# Minibinder Design Lecture Notes: Single-Residue Changes Against an Acyl-CoA Dehydrogenase

The target is acyl-CoA dehydrogenase from Kitasatospora, possibly one domain of it.

Target sequence: MSLHLPDELAALRELLADWAAHQHSDLVVEIGEDRGLDHGALCWEVLGAAGLVGPRCWCRDPGWHSVPHDDRLMHERLRVRVPAADAPAWMTHTLGGSLVHRSGGPSPNARALAEPIVELLGPDADWRANGYAAHPAPAGGNRSWSPVTPFTFDAALVGIGGGRTVVAVATGED

Starting minibinder sequence: SKQLVRLLLELKKVVRRLAEAGNEEGYREIKDLKDQALMYLNYDEKVPKKIRKRAKKLYKKYPEYFDADFEFDFDNFGN

Predicted complex (target, then binder):
């Protein structure tokens, strides 16, 4: 039994909360124990608690068609499978701040935060994303995504592995 | 940046251990260090020599609250 693992999770969770609070509310990040929820249910729960989807959505408008209305549709929007080897780069860009102001690449501190998150979930983690809005530009420049929030831009990255889960969602308005 | 994150994660644990032990002076000193260092993570700034020296000093003052296997270069962690 490792006495360091619960302490490490708590420390990382608190540090990420500090980081997200500094990012001017552009970032929602949650780390937790695996409770058997799929990627869509996890993302739905986290964004719902943040008021971005569901009945408590402060942004929701009757007839808003682009935002998922339940966890099943949310799961379908998380259609991009991210290879575990790519997860550090994807997490770095998701944590790196504003989707609007992306010149110069992500902060080295975003990378430094992404690495322990990916390590915590392990090399066999199952990562899913809603598209390429935050992705380090792939060949061909595809930036398409399937919205998961009411914001103009969003990038969700959800991981399950090692008995843990992470949901990271960056949002942006230009 | 990696070393700053490693230090911040350890300091979070040390703060909790000091609080649990009722060491009010240690809690305050280590929490203050943690809060100062966090500013350099959030603003992506170099950690000043003054802060690096304080981190080393407090590590030596409260070594029993750090993980026994914590290895850290206090002279060079700020970029």
């Amino acid at each position: 039994m490792s006495l360091h693992l619960p302490d490490e999770l708590a420390a990382l969770r608190e540090l990420l909360a500090d980081w997200a609070a500094h990012q001017h509310s552009d970032l929602v990040v949650e780390i937790g124990e695996d409770r058997g929820l799929d990627h869509g249910a996890l993302c739905w729960e986290v964004l719902g608690a943040a008021g971005l989807v569901g009945p408590r959505c402060w942004c929701r408008d009757p007839g808003w068609h682009s935002v998922p209305h339940d966890d099943r549709l949310m799961h379908e929007r998380l259609r991009v499978r991210v290879p575990a080897a790519d997860a550090p780069a994807w997490m770095t860009h998701t944590l790196g701040g504003s989707l609007v102001h992306r010149s110069g690449g992500p902060s080295p501190n975003a990378r430094a935060l992404a690495e322990p998150i990916v390590e915590l979930l392990g090399p066999d983690a199952d990562w899913r994303a809603n598209g390429y809005a935050a992705h380090p530009a792939p060949a061909g420049g595809n930036r398409s995504w399937s919205p998961v929030t009411p914001f103009t831009f969003d990038a969700a990255l959800v991981g399950i592995g090692g008995g843990r889960t992470v949901v990271a969602v960056a949002t942006g308005e230009d | 940046s990696k070393q700053l994150v490693r230090l911040l994660l350890e300091l979070k644990k040390v703060v909790r251990r000091l609080a649990e032990a009722g060491n009010e002076e240690g809690y305050r000193e280590i929490k203050d260090l943690k809060d100062q260092a966090l500013m350099y993570l959030n603003y992506d700034e170099k950690v000043p020599k003054k802060i690096r020296k304080r981190a080393k000093k407090l590590y030596k003052k409260y070594p029993e609250y750090f993980d026994a296997d914590f290895e850290f270069d206090f002279d060079n962690f700020g970029n």

Structures and binding outcomes here are all computed from models, and none has been tested by experiment.

## 1. D44L, in the loop after helix 2

This variant replaces the binder's acidic D44 with leucine, and it is predicted to be harmful. The parent sequence, here the starting design, stays in place. Neither version is placed on the target with any confidence, so there are no reliable contacts to compare. The change removes a negative charge and adds a greasy side chain, but the models do not show why that should hurt.

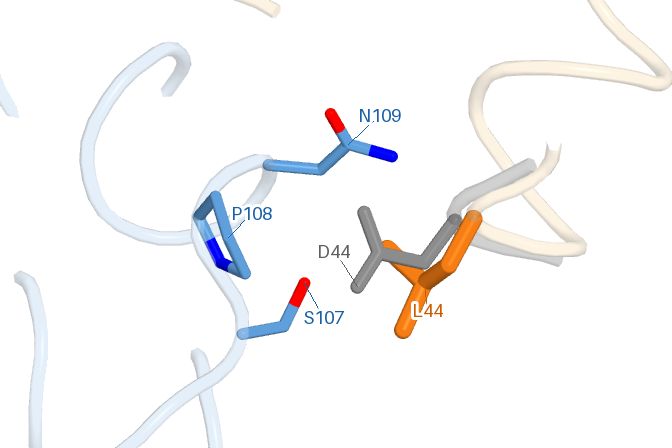
Close-up of D44L, with the old side chain in gray, the new one in orange and target residues S107, P108 and N109 in blue. The close-ups each come from a single predicted structure, whose polar contacts are dashed; some don't hold up in repeat predictions, and the text doesn't count them.

## 2. Q3E, near the start of helix 1

Here the binder's neutral Q3 becomes a negatively charged glutamate of similar size. The calculation expects essentially no difference in binding, and the parent sequence keeps Q3. The binder still has no trustworthy position on the target, before or after. Nothing can therefore be said about what residue 3 touches, only that the added charge is predicted to be harmless.

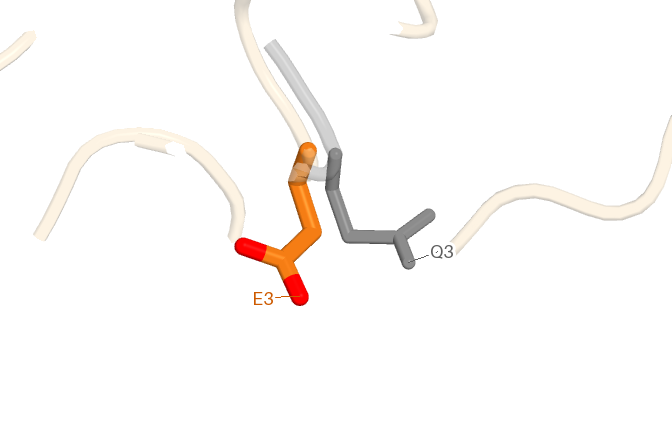
Close-up of Q3E, with no target residue close enough to be drawn.

## 3. K2R, near the start of helix 1

Lysine 2 of the binder changes to arginine, and the predicted binding is about the same. The parent sequence is again unchanged. Both side chains are long and positively charged, so the swap is conservative, which may be why little changes. The position of the binder remains uncertain in both models, and no particular contact can be credited.

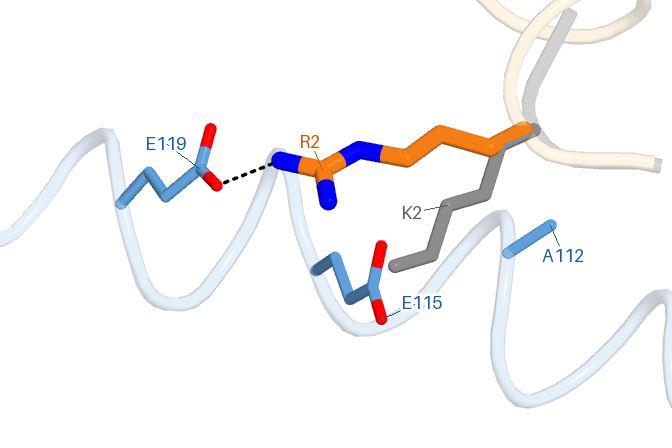
Close-up of K2R, with target residues A112, E115 and E119 drawn.

## 4. L9A, in the middle of helix 1

This variant trims the binder's L9 to alanine and is expected to be a weaker binder, so L9 stays. Alanine keeps the position nonpolar but gives up most of the side chain's bulk. A loss of greasy surface is a plausible reason for the decline. It is only an inference, because neither model settles where the helix sits on the target.

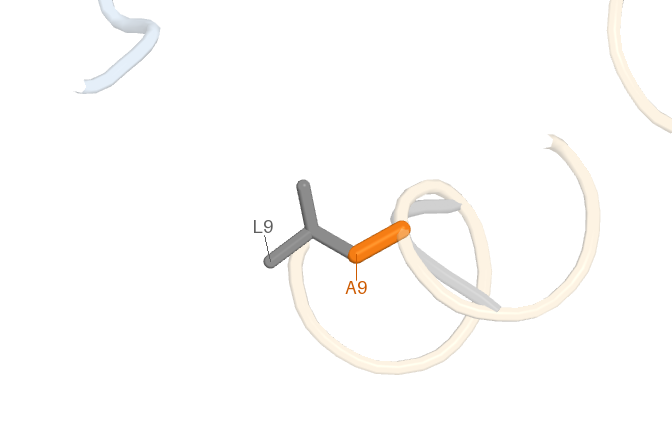
Close-up of L9A, with the old binder laid onto the new pose and no target residue close enough to be drawn.

## 5. K12Q, in helix 1

Replacing the binder's K12 with glutamine is favored by the calculation, and the change is carried forward. The parent sequence now has Q12. With this change the binder gains a confident predicted position, in which Q12 rests against target residues A11, E14 and L15. The lysine had no dependable placement, so its contacts cannot be compared directly. One possible reason for the gain is that a neutral side chain is easier to settle beside the nonpolar A11 and L15 than a charged one.

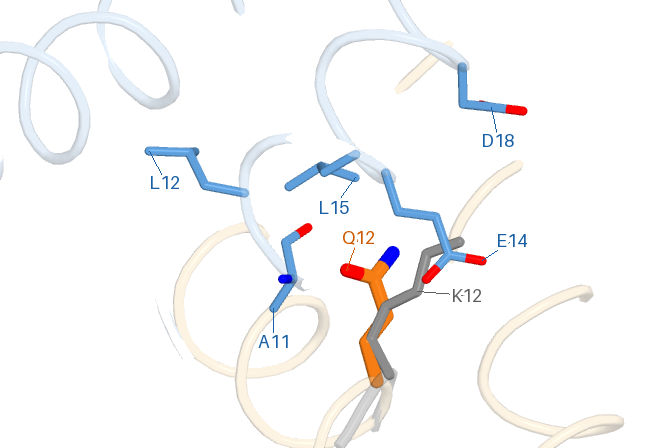
Close-up of K12Q, with target residues A11, L12, E14, L15 and D18 drawn.

## 6. N42F, in helix 2

The polar N42 of the binder becomes phenylalanine, and this is computed to be strongly favorable. F42 joins Q12 in the parent sequence. The asparagine hydrogen-bonds to target residues D18 and H22 and lies against H22. The phenylalanine gives up those hydrogen bonds but covers D18, W19 and H22 together. Its large aromatic surface probably suits the aromatic W19 and H22 better than a small polar group does. The gain comes even though the binder's L9 loses its contact with the target's P116.

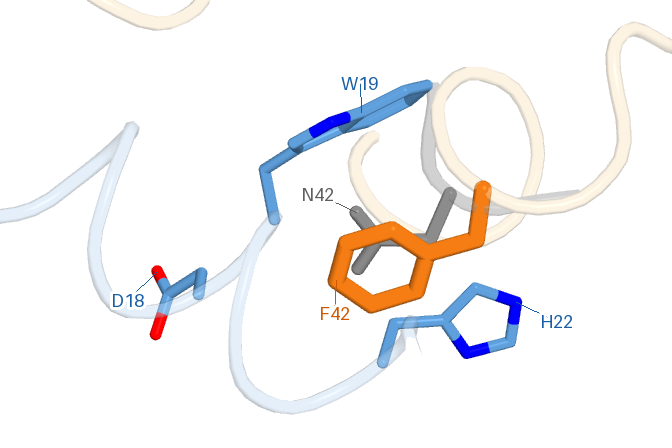
Close-up of N42F, with target residues D18, W19 and H22 drawn.

## 7. F42S, in helix 2

This variant puts a small, polar serine at position 42, and it is expected to hurt binding badly. The parent sequence keeps F42. Serine still touches the target's H22, but the contacts that phenylalanine makes with D18 and W19 are gone. The likely reason is lost aromatic bulk: serine is too small to cover the same area.

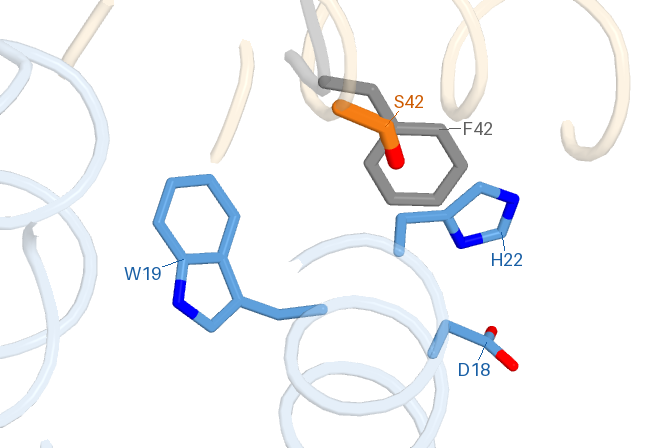
Close-up of F42S, with target residues D18, W19 and H22 drawn.

## 8. F42T, in helix 2

Threonine at the same position is also predicted to be a much weaker binder, and F42 is retained. Threonine is somewhat larger than serine and carries a methyl group, yet it too reaches only the target's H22 and leaves D18 and W19 uncovered. Elsewhere, the binder's R16 gains a salt bridge with the target's D7, which evidently does not make up for the loss. Together with the previous variant, this suggests that a small side chain cannot stand in for the ring.

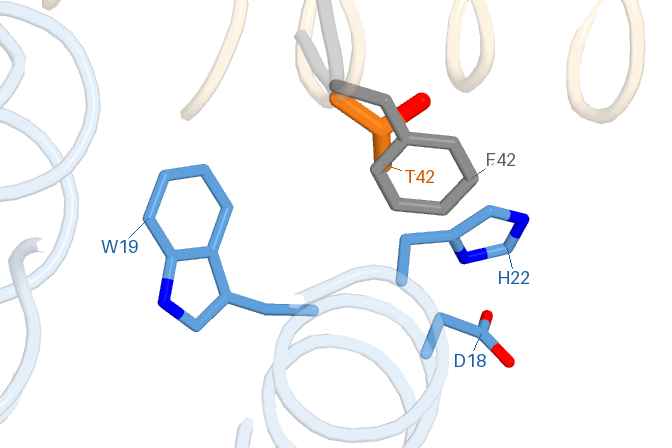
Close-up of F42T, with target residues D18, W19 and H22 drawn.

## 9. Y43E, at the end of helix 2

Next door, the binder's Y43 is exchanged for glutamate, and the calculation sees no real difference. The parent sequence keeps Y43. The tyrosine has no lasting contact with the target, and the glutamate comes only marginally close to H22. A residue that contributes so little at the interface can probably be changed at little cost, even from an aromatic side chain to a charged one.

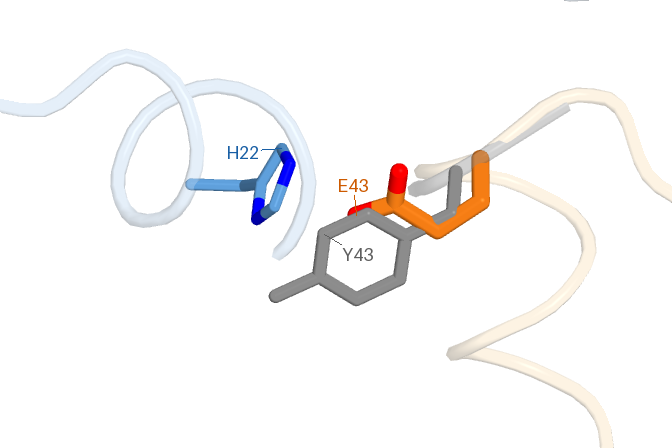
Close-up of Y43E, with target residue H22 drawn.

## 10. L9Q, in the middle of helix 1

Changing the binder's L9 to glutamine is strongly disfavored by the calculation, so the leucine remains. In the parent sequence, L9 sits firmly against target residues A11, L12 and L15. Glutamine stays near them, and near P116, but touches them only lightly. These neighbors are all nonpolar, and a polar side chain is likely a poor match for them. Here the size is similar and the polarity differs, which points to greasy character as well as bulk.

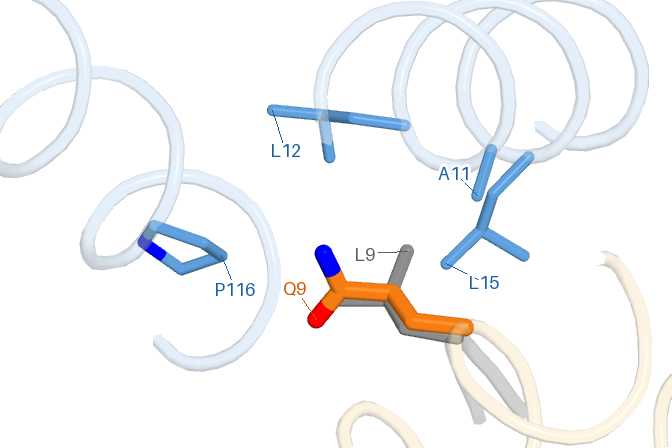
Close-up of L9Q, with target residues A11, L12, L15 and P116 drawn.

## 11. Q12Y, in helix 1

Tyrosine replaces the glutamine at binder position 12 and is expected to be a stronger binder, so it is carried forward. The parent sequence now holds Y12 and F42. Q12 contacts the target's A11 and E14 and hydrogen-bonds to E14. Y12 lies against A11, E14 and L15 and hydrogen-bonds to D18 instead. Tyrosine combines a broad ring with a polar hydroxyl, which plausibly suits this mixed surface. Nearby, the binder's L9 gains contact with the target's P116, while its L8 loses contact with L15.

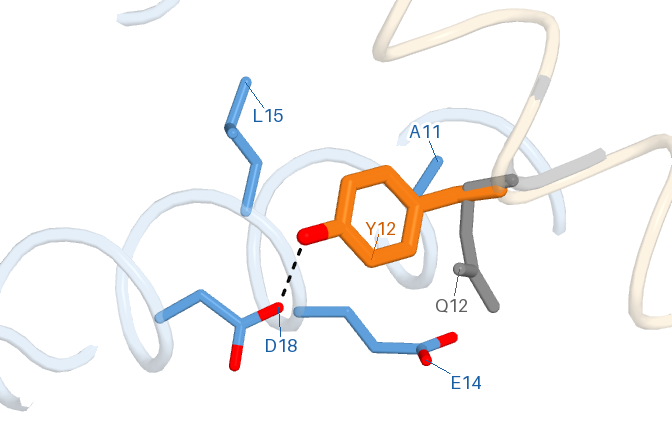
Close-up of Q12Y, with target residues A11, E14, L15 and D18 drawn.

## 12. Y12R, in helix 1

Arginine at position 12 is predicted to be a far weaker binder, and Y12 stays in the parent sequence. The contacts alone would not suggest this. Arginine still lies against the target's A11, E14 and L15, and it forms salt bridges with E14 and D18. The binder's L8 even regains contact with L15, although D67 loses its contact with H4. The listed contacts do not explain the size of the drop. A cautious reading is that opposite charges nearby do not guarantee a gain, and that an aromatic ring is worth more here.

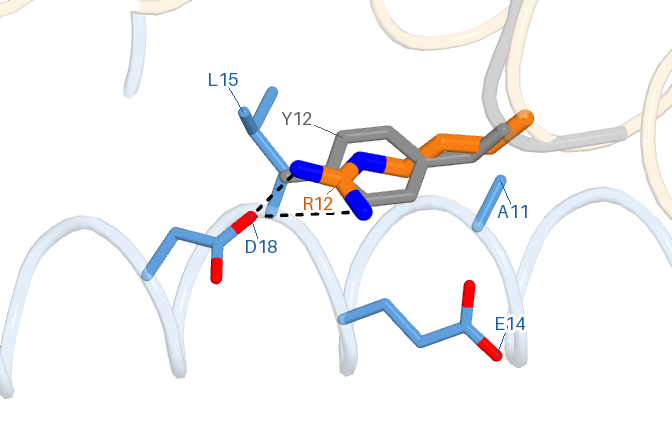
Close-up of Y12R, with target residues A11, E14, L15 and D18 drawn.

## 13. Y43E, at the end of helix 2, now alongside Y12

The same change at position 43 is tried again, this time in a parent sequence that has Y12 in place of Q12. It is again expected to be neutral, and Y43 is kept. As before, the tyrosine makes no steady contact with the target, and the glutamate only grazes H22. The position seems tolerant in both settings, probably because it lies at the margin of the interface.

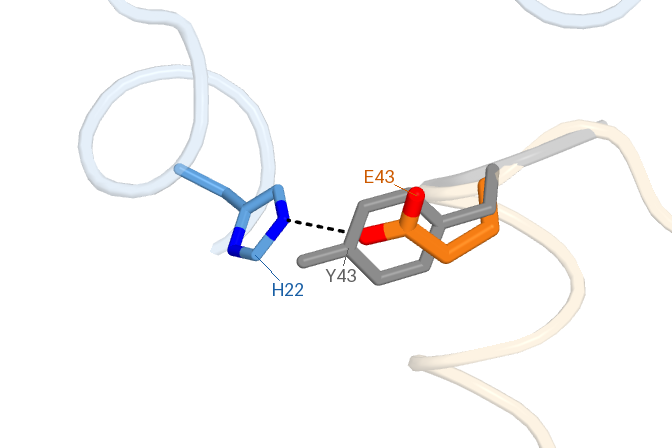
Close-up of Y43E in the Y12 parent sequence, with target residue H22 drawn.

## 14. V5A, in helix 1

Shortening the binder's V5 to alanine is computed to be unfavorable, and the valine is retained. V5 lies against target residues A112 and L113, whereas alanine reaches only A112. The smaller side chain probably leaves part of this nonpolar patch uncovered. Other contacts shift too: the binder's D44 now touches N109, and D67 no longer touches H4, so the lost L113 contact may not be the whole story.

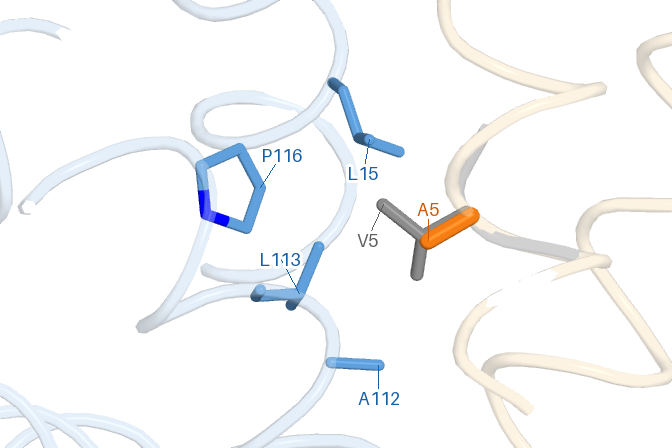
Close-up of V5A, with target residues L15, A112, L113 and P116 drawn.

## 15. D44E, in the loop after helix 2

Lengthening the binder's D44 to glutamate is predicted to be harmless but no improvement, so D44 stays. The aspartate hydrogen-bonds to the target's N109. The glutamate turns to S107 instead, touching it and hydrogen-bonding to it. One polar partner is exchanged for another while the negative charge is kept, which may be why the two come out even.

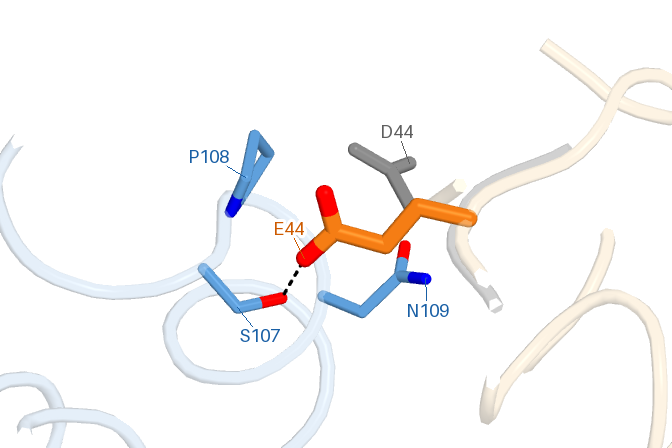
Close-up of D44E, with target residues S107, P108 and N109 drawn.

## 16. K2M, near the start of helix 1

Methionine in place of the binder's K2 leaves predicted binding about the same, and the parent sequence keeps the lysine. K2 forms a salt bridge with the target's E115. Methionine cannot, but it lies against A112 and E115, and the backbone of the binder's S1 gains a hydrogen bond to N109. Greasy contact may roughly offset the lost charge pairing.

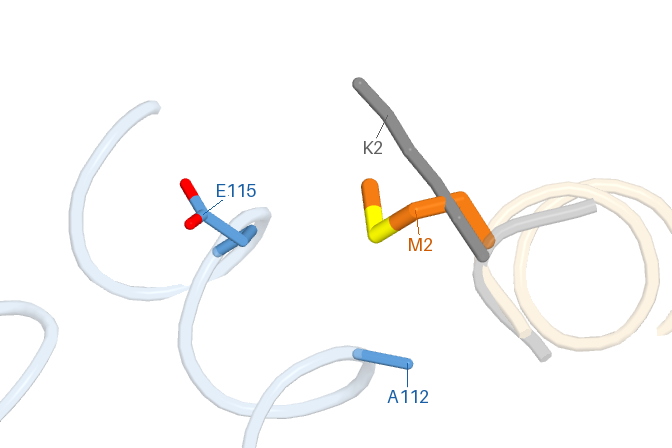
Close-up of K2M, with target residues A112 and E115 drawn.

## The final design

The best design is the parent sequence left after the last variant. It differs from the start by K12Y and N42F, and it is predicted to bind far better than the starting design.

Final minibinder sequence: SKQLVRLLLELYKVVRRLAEAGNEEGYREIKDLKDQALMYLFYDEKVPKKIRKRAKKLYKKYPEYFDADFEFDFDNFGN

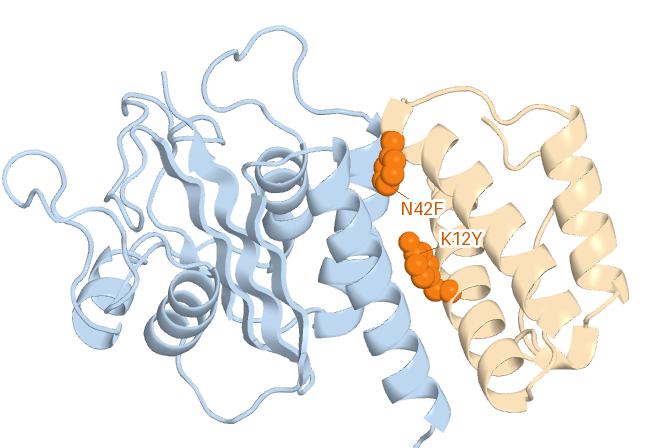
The whole final complex, with the target in pale blue, the binder in pale orange and the side chains that differ from the start as orange spheres.

## What this target wants from a binder

The predictions favor a binder that lays greasy and aromatic side chains across the target's helices. Position 42 asks for a large aromatic: phenylalanine covers D18, W19 and H22, while asparagine, serine and threonine all fare much worse. Position 12 favors tyrosine, which pairs a ring with a hydrogen bond to D18. Glutamine is second best there, and the positively charged lysine and arginine do worse despite the acidic residues nearby.

Position 9 wants a bulky, nonpolar side chain against A11, L12, L15 and P116, so polar replacements are best avoided, and alanine also looks too small. Position 5 prefers valine to alanine, beside A112 and L113.

The edges are more forgiving. Position 2 accepts lysine, arginine or methionine, and position 43 accepts tyrosine or glutamate. Position 44 tolerates either acidic residue near S107 and N109, but leucine is disfavored, for reasons the models leave open.

The binder's K13, R16 and R17 form salt bridges with the target's acidic D7 and E8. That pairing is sensible chemistry, but no change at those positions was tried, so its value remains an open question. So does that of D67, whose negative charge sits close to E8.